The starting design is a helical minibinder of 92 residues, and its target is Modifier of suppressor tRNAs, or possibly one domain of that protein.

Target sequence: MKVIDYMKKYPNAYACACVERSHTTPNYVNHLNHRALATFINAGSWDKVEELISSADYYKPLEGVVLVAADYMDDENEDRWMAYDAYQSGEIV

Starting binder sequence: SEREEKLERMEEDVEEFRRLAERIGSENAEQVAFILRLMLEVAEEAPNLEALRGVFDEFESIVEEQREVNSVGPETAEDFDVALLKLGEENR

The two are predicted to dock like this:
């Protein structure tokens, strides 16, 4: 599965992660990227999610979202770690 | 109608940021314009007024934060980046 597939499977976890990351990132453009991603996930606009997370400028900030999303999933849910493996493998969309 | 008014307002703002990014060529300005364009597309596809209002409110919040950058009239990527840095410092 790709990172976007995990977002589709756990939209609340990833939206919550985006909101949390938007409050903790010092880079203002990444702050906006995180807010936009949360907005698109909450709207279910998956073609817009794909366009944003495929951006080279958002690849590195996306790591923090994937890591924080794991905290919004059950401890026994293996998908939280498999999503990070997908990210590290470049399997974003 | 409310839908038409909000979409027209968003279209005007998206065009403003597109022209700014084109004029100065900043990667940061290009990303801001890109985000706002995507938000307009989400609003255009919103299934009802409640969904539209949600996207519109977030869009307008971002535009209002960016207003100070646009009012300075940045002419270079460095000018734009300096303005964004100041905005980030003020929001901490």
């Amino acid at each position: 599965m790709k990172v976007i597939d995990y977002m589709k499977k756990y939209p609340n976890a990833y939206a919550c992660a985006c909101v949390e990351r938007s409050h903790t990132t010092p880079n203002y453009v990444n702050h906006l990227n995180h807010r936009a991603l949360a907005t698109f996930i909450n709207a279910g606009s998956w073609d817009k999610v794909e366009e944003l997370i495929s951006s080279a400028d958002y690849y590195k900030p996306l790591e923090g979202v994937v890591l924080v999303a794991a905290d919004y999933m059950d401890d026994e849910n293996e998908d939280r770690w498999m999503a990070y493996d997908a990210y590290q493998s470049g399997e974003i969309v | 109608s409310e839908r038409e008014e909000k979409l027209e307002r968003m279209e005007e703002d998206v065009e403003e940021f597109r022209r700014l990014a084109e004029r100065i060529g900043s990667e940061n300005a290009e990303q801001v314009a890109f985000i706002l364009r995507l938000m307009l597309e989400v609003a255009e596809e919103a299934p009802n007024l409640e969904a539209l209002r949600g996207v519109f409110d977030e869009f307008e919040s971002i535009v209002e934060e960016q207003r100070e950058v646009n009012s300075v009239g940045p002419e270079t990527a460095e000018d734009f980046d300096v303005a964004l840095l100041k905005l980030g410092e003020e929001n901490r």

The binder lays its second helix along a mostly helical surface. Its Gln31, Ile35, Leu38 and Val42 cover a strip running from the target's Val29 through Leu32 and Phe40 to Lys48. The third helix offers Glu58 and Glu65 to the target's Arg35, and the fourth rests against the target's Tyr28. Every structure and binding outcome here is computed, and none is measured.

## Step 1

Q: Before Ile35His, Val42Tyr and Glu58Asn go on the order sheet, do they hurt predicted binding?

A: Yes, predicted binding suffers badly. The binder's His35 adds a hydrogen bond to the target's Asn33, and its Tyr42 reaches the target's Ala43. However, Asn58 trades a salt bridge with the target's Arg35 for hydrogen bonds, and the binder's Glu45 loses its bridge to the target's Lys48. A bulky ring at 42 may disturb the fit, though nothing isolates it. The starting design remains the running best.

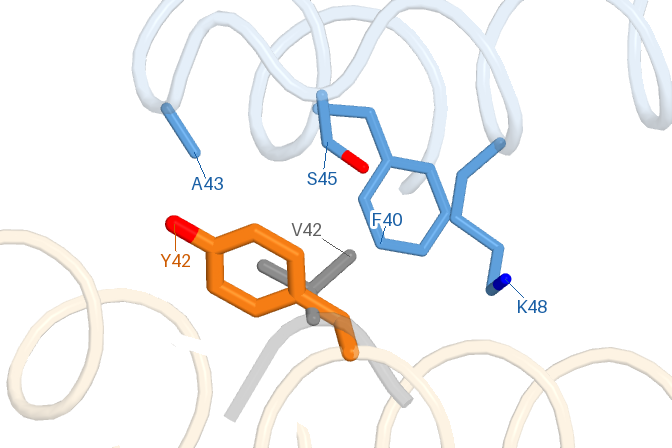
Val42Tyr beside the target's Phe40, Ala43, Ser45 and Lys48, with the old side chain gray, the new one orange and target residues blue. Throughout, dashed lines are the polar contacts of just the one model drawn; some don't hold up in repeat predictions, and the text doesn't count them.

## Step 2

Q: Up, down or flat: where do Phe34Arg, Glu41Gln and Glu58Pro send predicted binding?

A: Flat. The binder's Arg34 gives up the ring's contacts with the target's Glu51 and Leu52. Gln41 still lies against the target's Lys48, shedding both a salt bridge and a like-charge neighbor, the target's Glu51. Pro58 only grazes the target's Arg35. Neither lost salt bridge seems essential, but the substitutions are not kept.

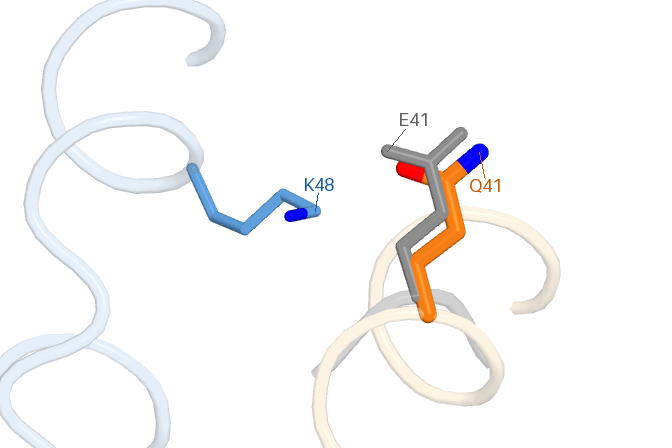
Glu41Gln beside the target's Lys48.

## Step 3

Q: With Glu44Arg, Leu84Ile and Leu87Tyr, is predicted binding increased, decreased or unchanged?

A: Increased. The binder's Ile84 and Tyr87 press on the target's Tyr28, as the leucines did, while position 44 has no lasting contact before or after. The binder's Ile35 also gains the target's Ala36. Pairing two aromatic rings may help, though the contacts change too little to say. All three substitutions enter the running best.

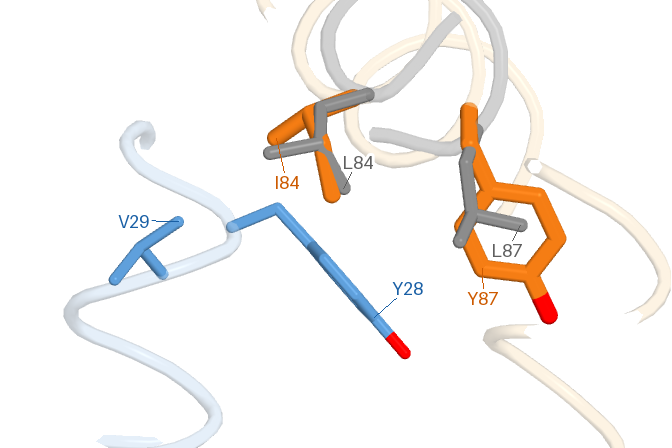
Leu84Ile and Leu87Tyr with the target's Tyr28 and Val29.

## Step 4

Q: Could you assess whether Arg37Tyr, Glu58Trp and Gly88Lys make a better or a worse binder?

A: A much worse one, by prediction. The binder's Tyr37 and Trp58 give up salt bridges to the target's Glu51 and Arg35, respectively. Trp58 leans on the target's Arg35 and Thr39, and Lys88 reaches its Pro26 and Tyr28, but the second helix loses several contacts. Since proline was tolerated at 58, added bulk is a likelier culprit there than lost charge. The running best stands.

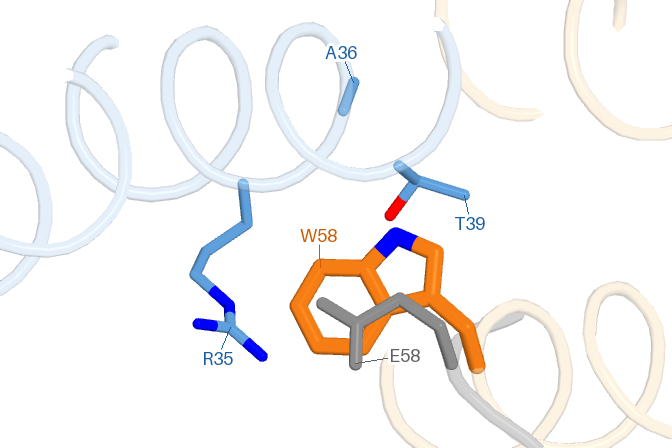
Glu58Trp near the target's Arg35, Ala36 and Thr39.

## Step 5

Q: Should we expect Leu38Phe, Val55Ile and Gln66Glu to hurt binding?

A: Yes, the predicted loss is large. The binder's Phe38 meets the same target residues as leucine did: Phe40, Lys48 and Glu51. Ile55 gains the target's Thr39, and Glu66 hydrogen-bonds to its Tyr28. Yet the binder's Phe34 and Arg37 lose their contacts, suggesting that the larger ring displaces its neighbors. Nothing is carried forward.

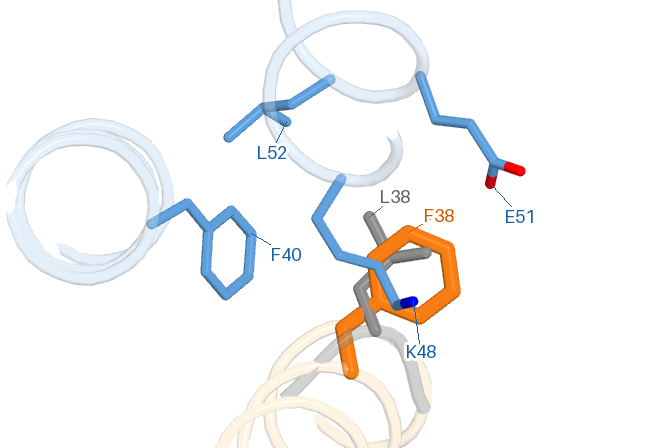
Leu38Phe among the target's Phe40, Lys48, Glu51 and Leu52.

## Step 6

Q: Does predicted binding go up, go down or stay flat with Phe34Ile, Met39Ala and Gln66Met?

A: Up. The binder's position 34 moves from the target's Glu51 and Leu52 to its Ser55, and Ala39 still touches the target's Phe40. Where glutamine merely brushed the target's Tyr28 and Leu32, Met66 settles against both. A flexible, nonpolar chain plausibly suits that patch, although the credit cannot be divided. All three join the running best.

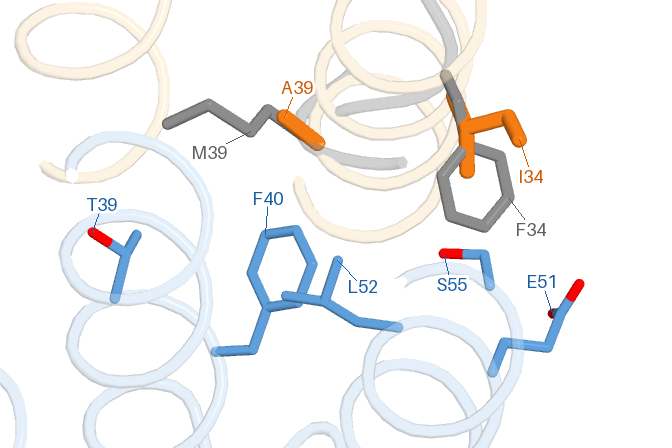
Phe34Ile and Met39Ala with the target's Thr39, Phe40, Glu51, Leu52 and Ser55.

## Step 7

Q: How would you classify predicted binding after Glu27Val, Glu65Gln and Ile84Val: increased, decreased or unchanged?

A: Essentially unchanged. The binder's Val27 keeps a backbone hydrogen bond to the target's Tyr59 and adds contact with that ring and with Tyr58 beside it. Gln65 retains its bond to the target's Tyr28 and replaces the salt bridge to Arg35 with a hydrogen bond. The shorter Val84 loses the target's Val29. These trades may cancel, and the running best stays.

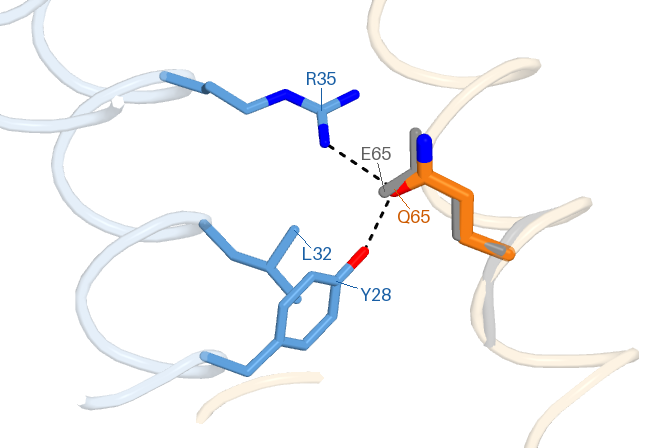
Glu65Gln beside the target's Tyr28, Leu32 and Arg35.

## Step 8

Q: Could I trouble you to judge Leu38Ile, Val42Phe and Glu58His: better binder or worse?

A: Far worse, as modelled. The binder's Ile38 keeps leucine's partners, Phe42 adds the target's Ala43, and His58 swaps its salt bridge for wider contact around the target's Thr39. Meanwhile, the binder's Ala39 leaves the target's Phe40, and its Glu41 loses the bridge to Lys48. Rings at 42 or 58 may be propping the surfaces apart. We keep the running best.

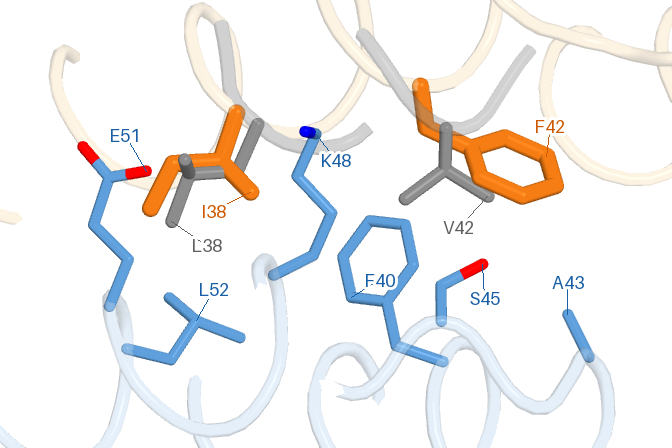
Leu38Ile and Val42Phe with the target's Phe40, Ala43, Ser45, Lys48, Glu51 and Leu52.

## Step 9

Q: Before we order Glu27Gln, Arg37Lys and Glu65Gln, are they predicted to hurt binding?

A: No, the prediction is essentially neutral. The binder's Gln27 keeps the backbone bond and touches the target's Tyr58. Lys37 drops arginine's salt bridge to the target's Glu51, so that pairing looks dispensable. Gln65 again bonds to the target's Tyr28 and Arg35, suggesting that polarity matters more here than charge. None is adopted.

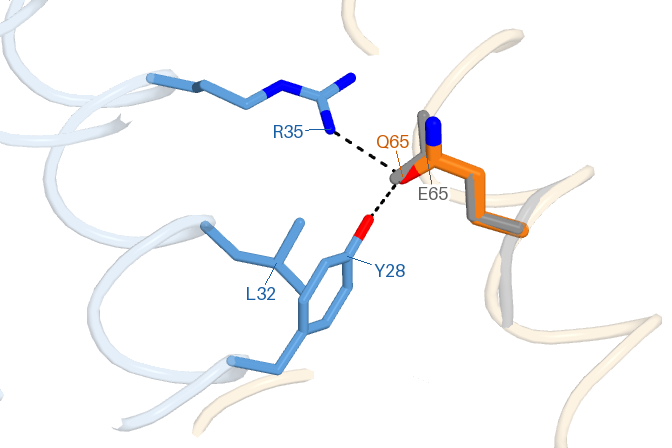
Glu65Gln with the target's Tyr28, Leu32 and Arg35.

## Step 10

Q: Up, down or flat: what is predicted for Ile35Ser, Glu41Trp and Arg92Ser?

A: Sharply down. The binder has no reliable modelled position, so its new contacts cannot be read. Ile35 had covered the target's Leu32, Asn33 and Ala36, Glu41 had paired with its Lys48, and Arg92 had touched its His31. Replacing a central hydrophobic side chain with small, polar serine is a plausible cause. The running best holds.

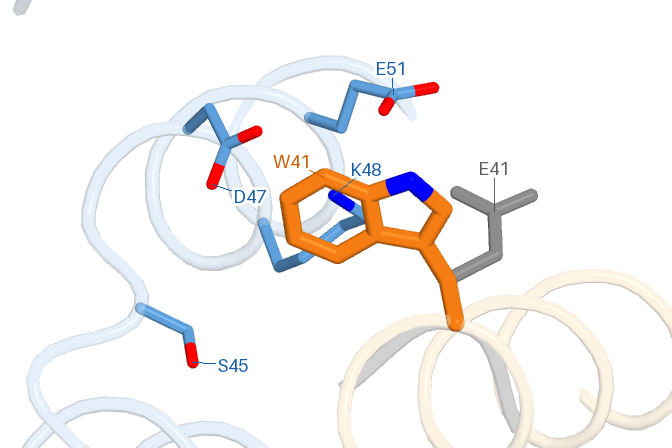
Glu41Trp, laid onto the earlier design's pose, near the target's Ser45, Asp47, Lys48 and Glu51.

## Step 11

Q: Do Glu27Gln, Asn28Asp and Ala39Ile leave predicted binding increased, decreased or unchanged?

A: About unchanged. The binder's Gln27 rests on the target's Tyr58 and Tyr59. Asp28 preserves asparagine's contact with the target's Val29 and its hydrogen bond to Tyr59, adding a backbone bond. Ile39 touches the target's Phe40 as alanine did, so this position seems to accept several sizes. The running best is retained.

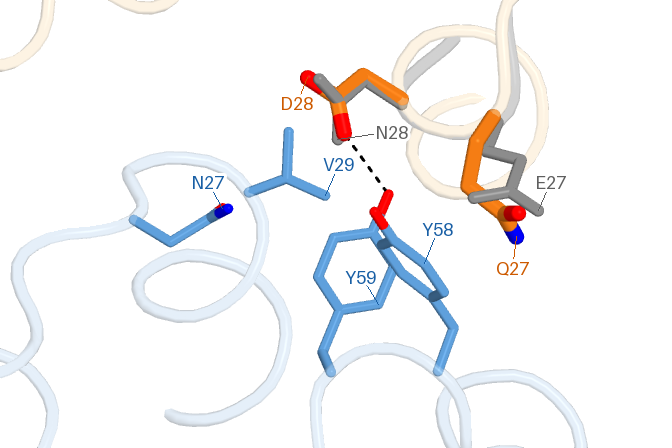
Asn28Asp and Glu27Gln beside the target's Asn27, Val29, Tyr58 and Tyr59.

## Step 12

Q: Would you expect a better or a worse binder from Gln31Tyr, Val42Trp and Tyr87Thr?

A: A far worse one is predicted. The binder's Gln31 had hydrogen-bonded to the target's Asn33 and Ser55, and tyrosine loses both bonds. Trp42 bonds to the target's Ser45 but leaves Phe40, as does the binder's Ala39. Thr87 still touches the target's Tyr28. Once more, a ring at 42 seems a poor fit. These substitutions are dropped.

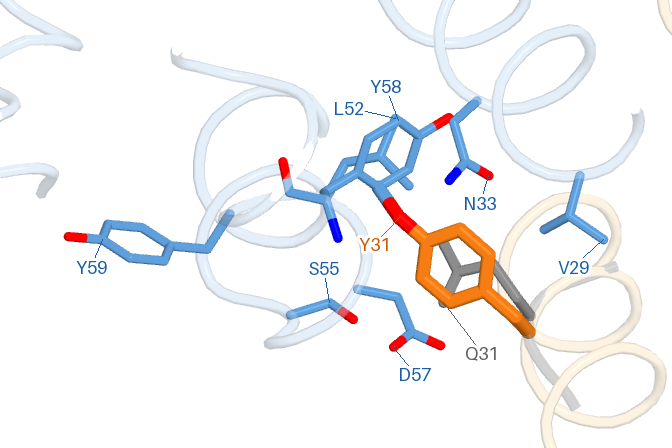
Gln31Tyr among the target's Val29, Asn33, Leu52, Ser55, Asp57, Tyr58 and Tyr59.

## Step 13

Q: With Glu41Arg, Glu45Lys and Glu65Arg on the order sheet, should we expect binding to suffer?

A: Yes, severely, and the prediction finds no dependable placement for the binder. Its Glu41 and Glu45 had paired with the target's Lys48, and Glu65 with the target's Arg35. Neutral glutamine was tolerated at 41 and 65, but these reversals would set positive against positive, so repulsion is a reasonable inference. The running best is unchanged.

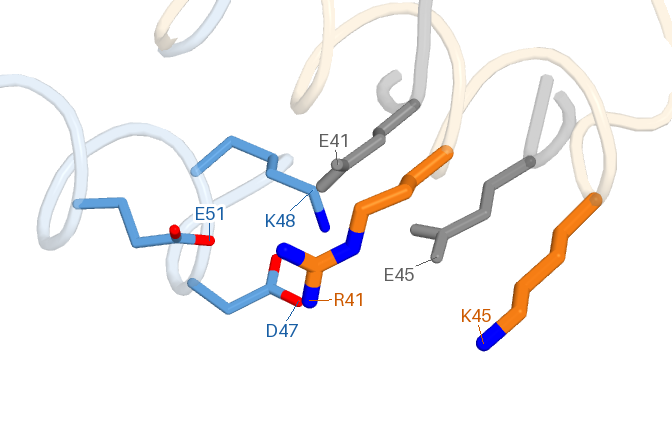
Glu45Lys and Glu41Arg, laid onto the earlier design's pose, near the target's Asp47, Lys48 and Glu51.

## Step 14

Q: Answer up, down or flat: how do Gln31Phe, Ile34Thr and Tyr87Trp affect predicted binding?

A: Down, by a wide margin. The binder's Phe31 reaches the target's Leu52 but cannot make glutamine's hydrogen bonds. Thr34 lets go of the target's Ser55, while Trp87 stays on its Tyr28. The binder's Ile35 also loses the target's Leu32 and Asn33, so the disruption seems to spread along the helix. Nothing is kept.

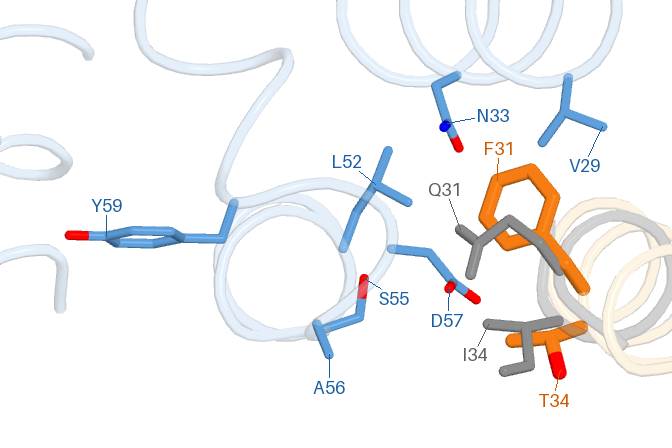
Gln31Phe and Ile34Thr with the target's Val29, Asn33, Leu52, Ser55, Ala56, Asp57 and Tyr59.

## Step 15

Q: Classify predicted binding with Asn28Leu, Leu38Ile and Glu65Phe: increased, decreased or unchanged?

A: Greatly decreased. The binder's Leu28 loses the hydrogen bond to the target's Tyr59, and Ile38 loses contact with its Leu52. Phe65 lies on the target's Tyr28 but forfeits the bonds to that residue and Arg35. The whole binder shifts, perhaps because those polar links held it in register. The running best stays.

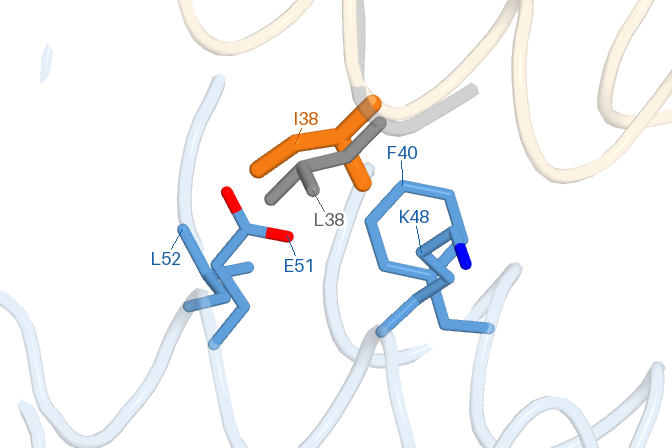
Leu38Ile among the target's Phe40, Lys48, Glu51 and Leu52.

## Step 16

Q: May I ask whether Gln31Glu, Ile62Ala and Met66Leu give a better or a worse binder?

A: A much worse binder, according to the prediction. Its Glu31 keeps the bond to the target's Asn33, loses the one to Ser55, and brings negative charge near the target's Asp57. Ala62 and Leu66 both fall away from the target's Leu32. Repulsion and thinner nonpolar cover could each contribute. These substitutions are set aside.

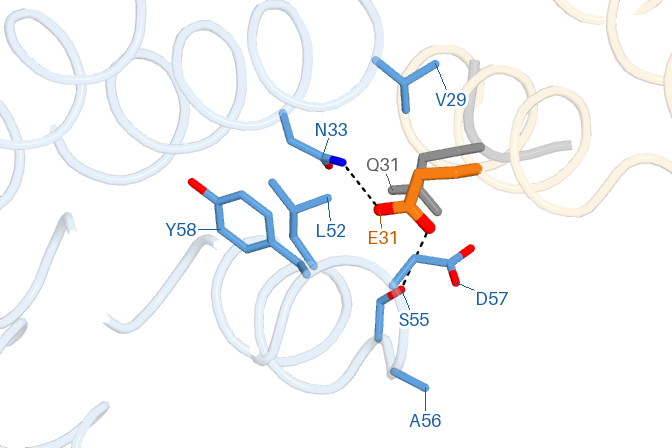
Gln31Glu among the target's Val29, Asn33, Leu52, Ser55, Ala56, Asp57 and Tyr58.

## What the target favors

The best design overall comes from step 6 and carries Phe34Ile, Met39Ala, Glu44Arg, Gln66Met, Leu84Ile and Leu87Tyr. It is predicted to bind better than the start, with a confidently modelled interface.

Final binder sequence: SEREEKLERMEEDVEEFRRLAERIGSENAEQVAIILRLALEVAREAPNLEALRGVFDEFESIVEEMREVNSVGPETAEDFDVAILKYGEENR

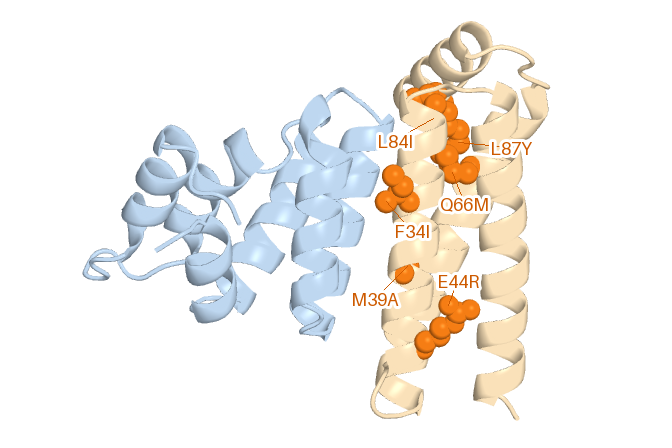
The final complex, with the target pale blue, the binder pale orange and side chains that differ from the start as orange spheres.

Because the substitutions come in groups, each preference is an inference. The predictions favor an aliphatic ridge on the binder's second helix: Ile35 over the target's Leu32 and Ala36, with Leu38 and Val42 against its Phe40 and Lys48. They also favor nonpolar cover for the target's Tyr28 and Leu32, supplied by the binder's Ile62, Met66, Ile84 and Tyr87.

Around that core, the binder does best with neutral Gln31 bonding to the target's Asn33 and Ser55, and with hydrogen-bonding side chains at 28 and 65. Acidic residues suit the target's Lys48 and Arg35, although several individual salt bridges appear expendable. Binder positions 27 and 39 are forgiving.

The predictions disfavor rings at binder positions 31, 38, 42 and 58, isoleucine at 38, polar residues at 35, an acid at 31, and positive charges facing the target's Lys48 and Arg35.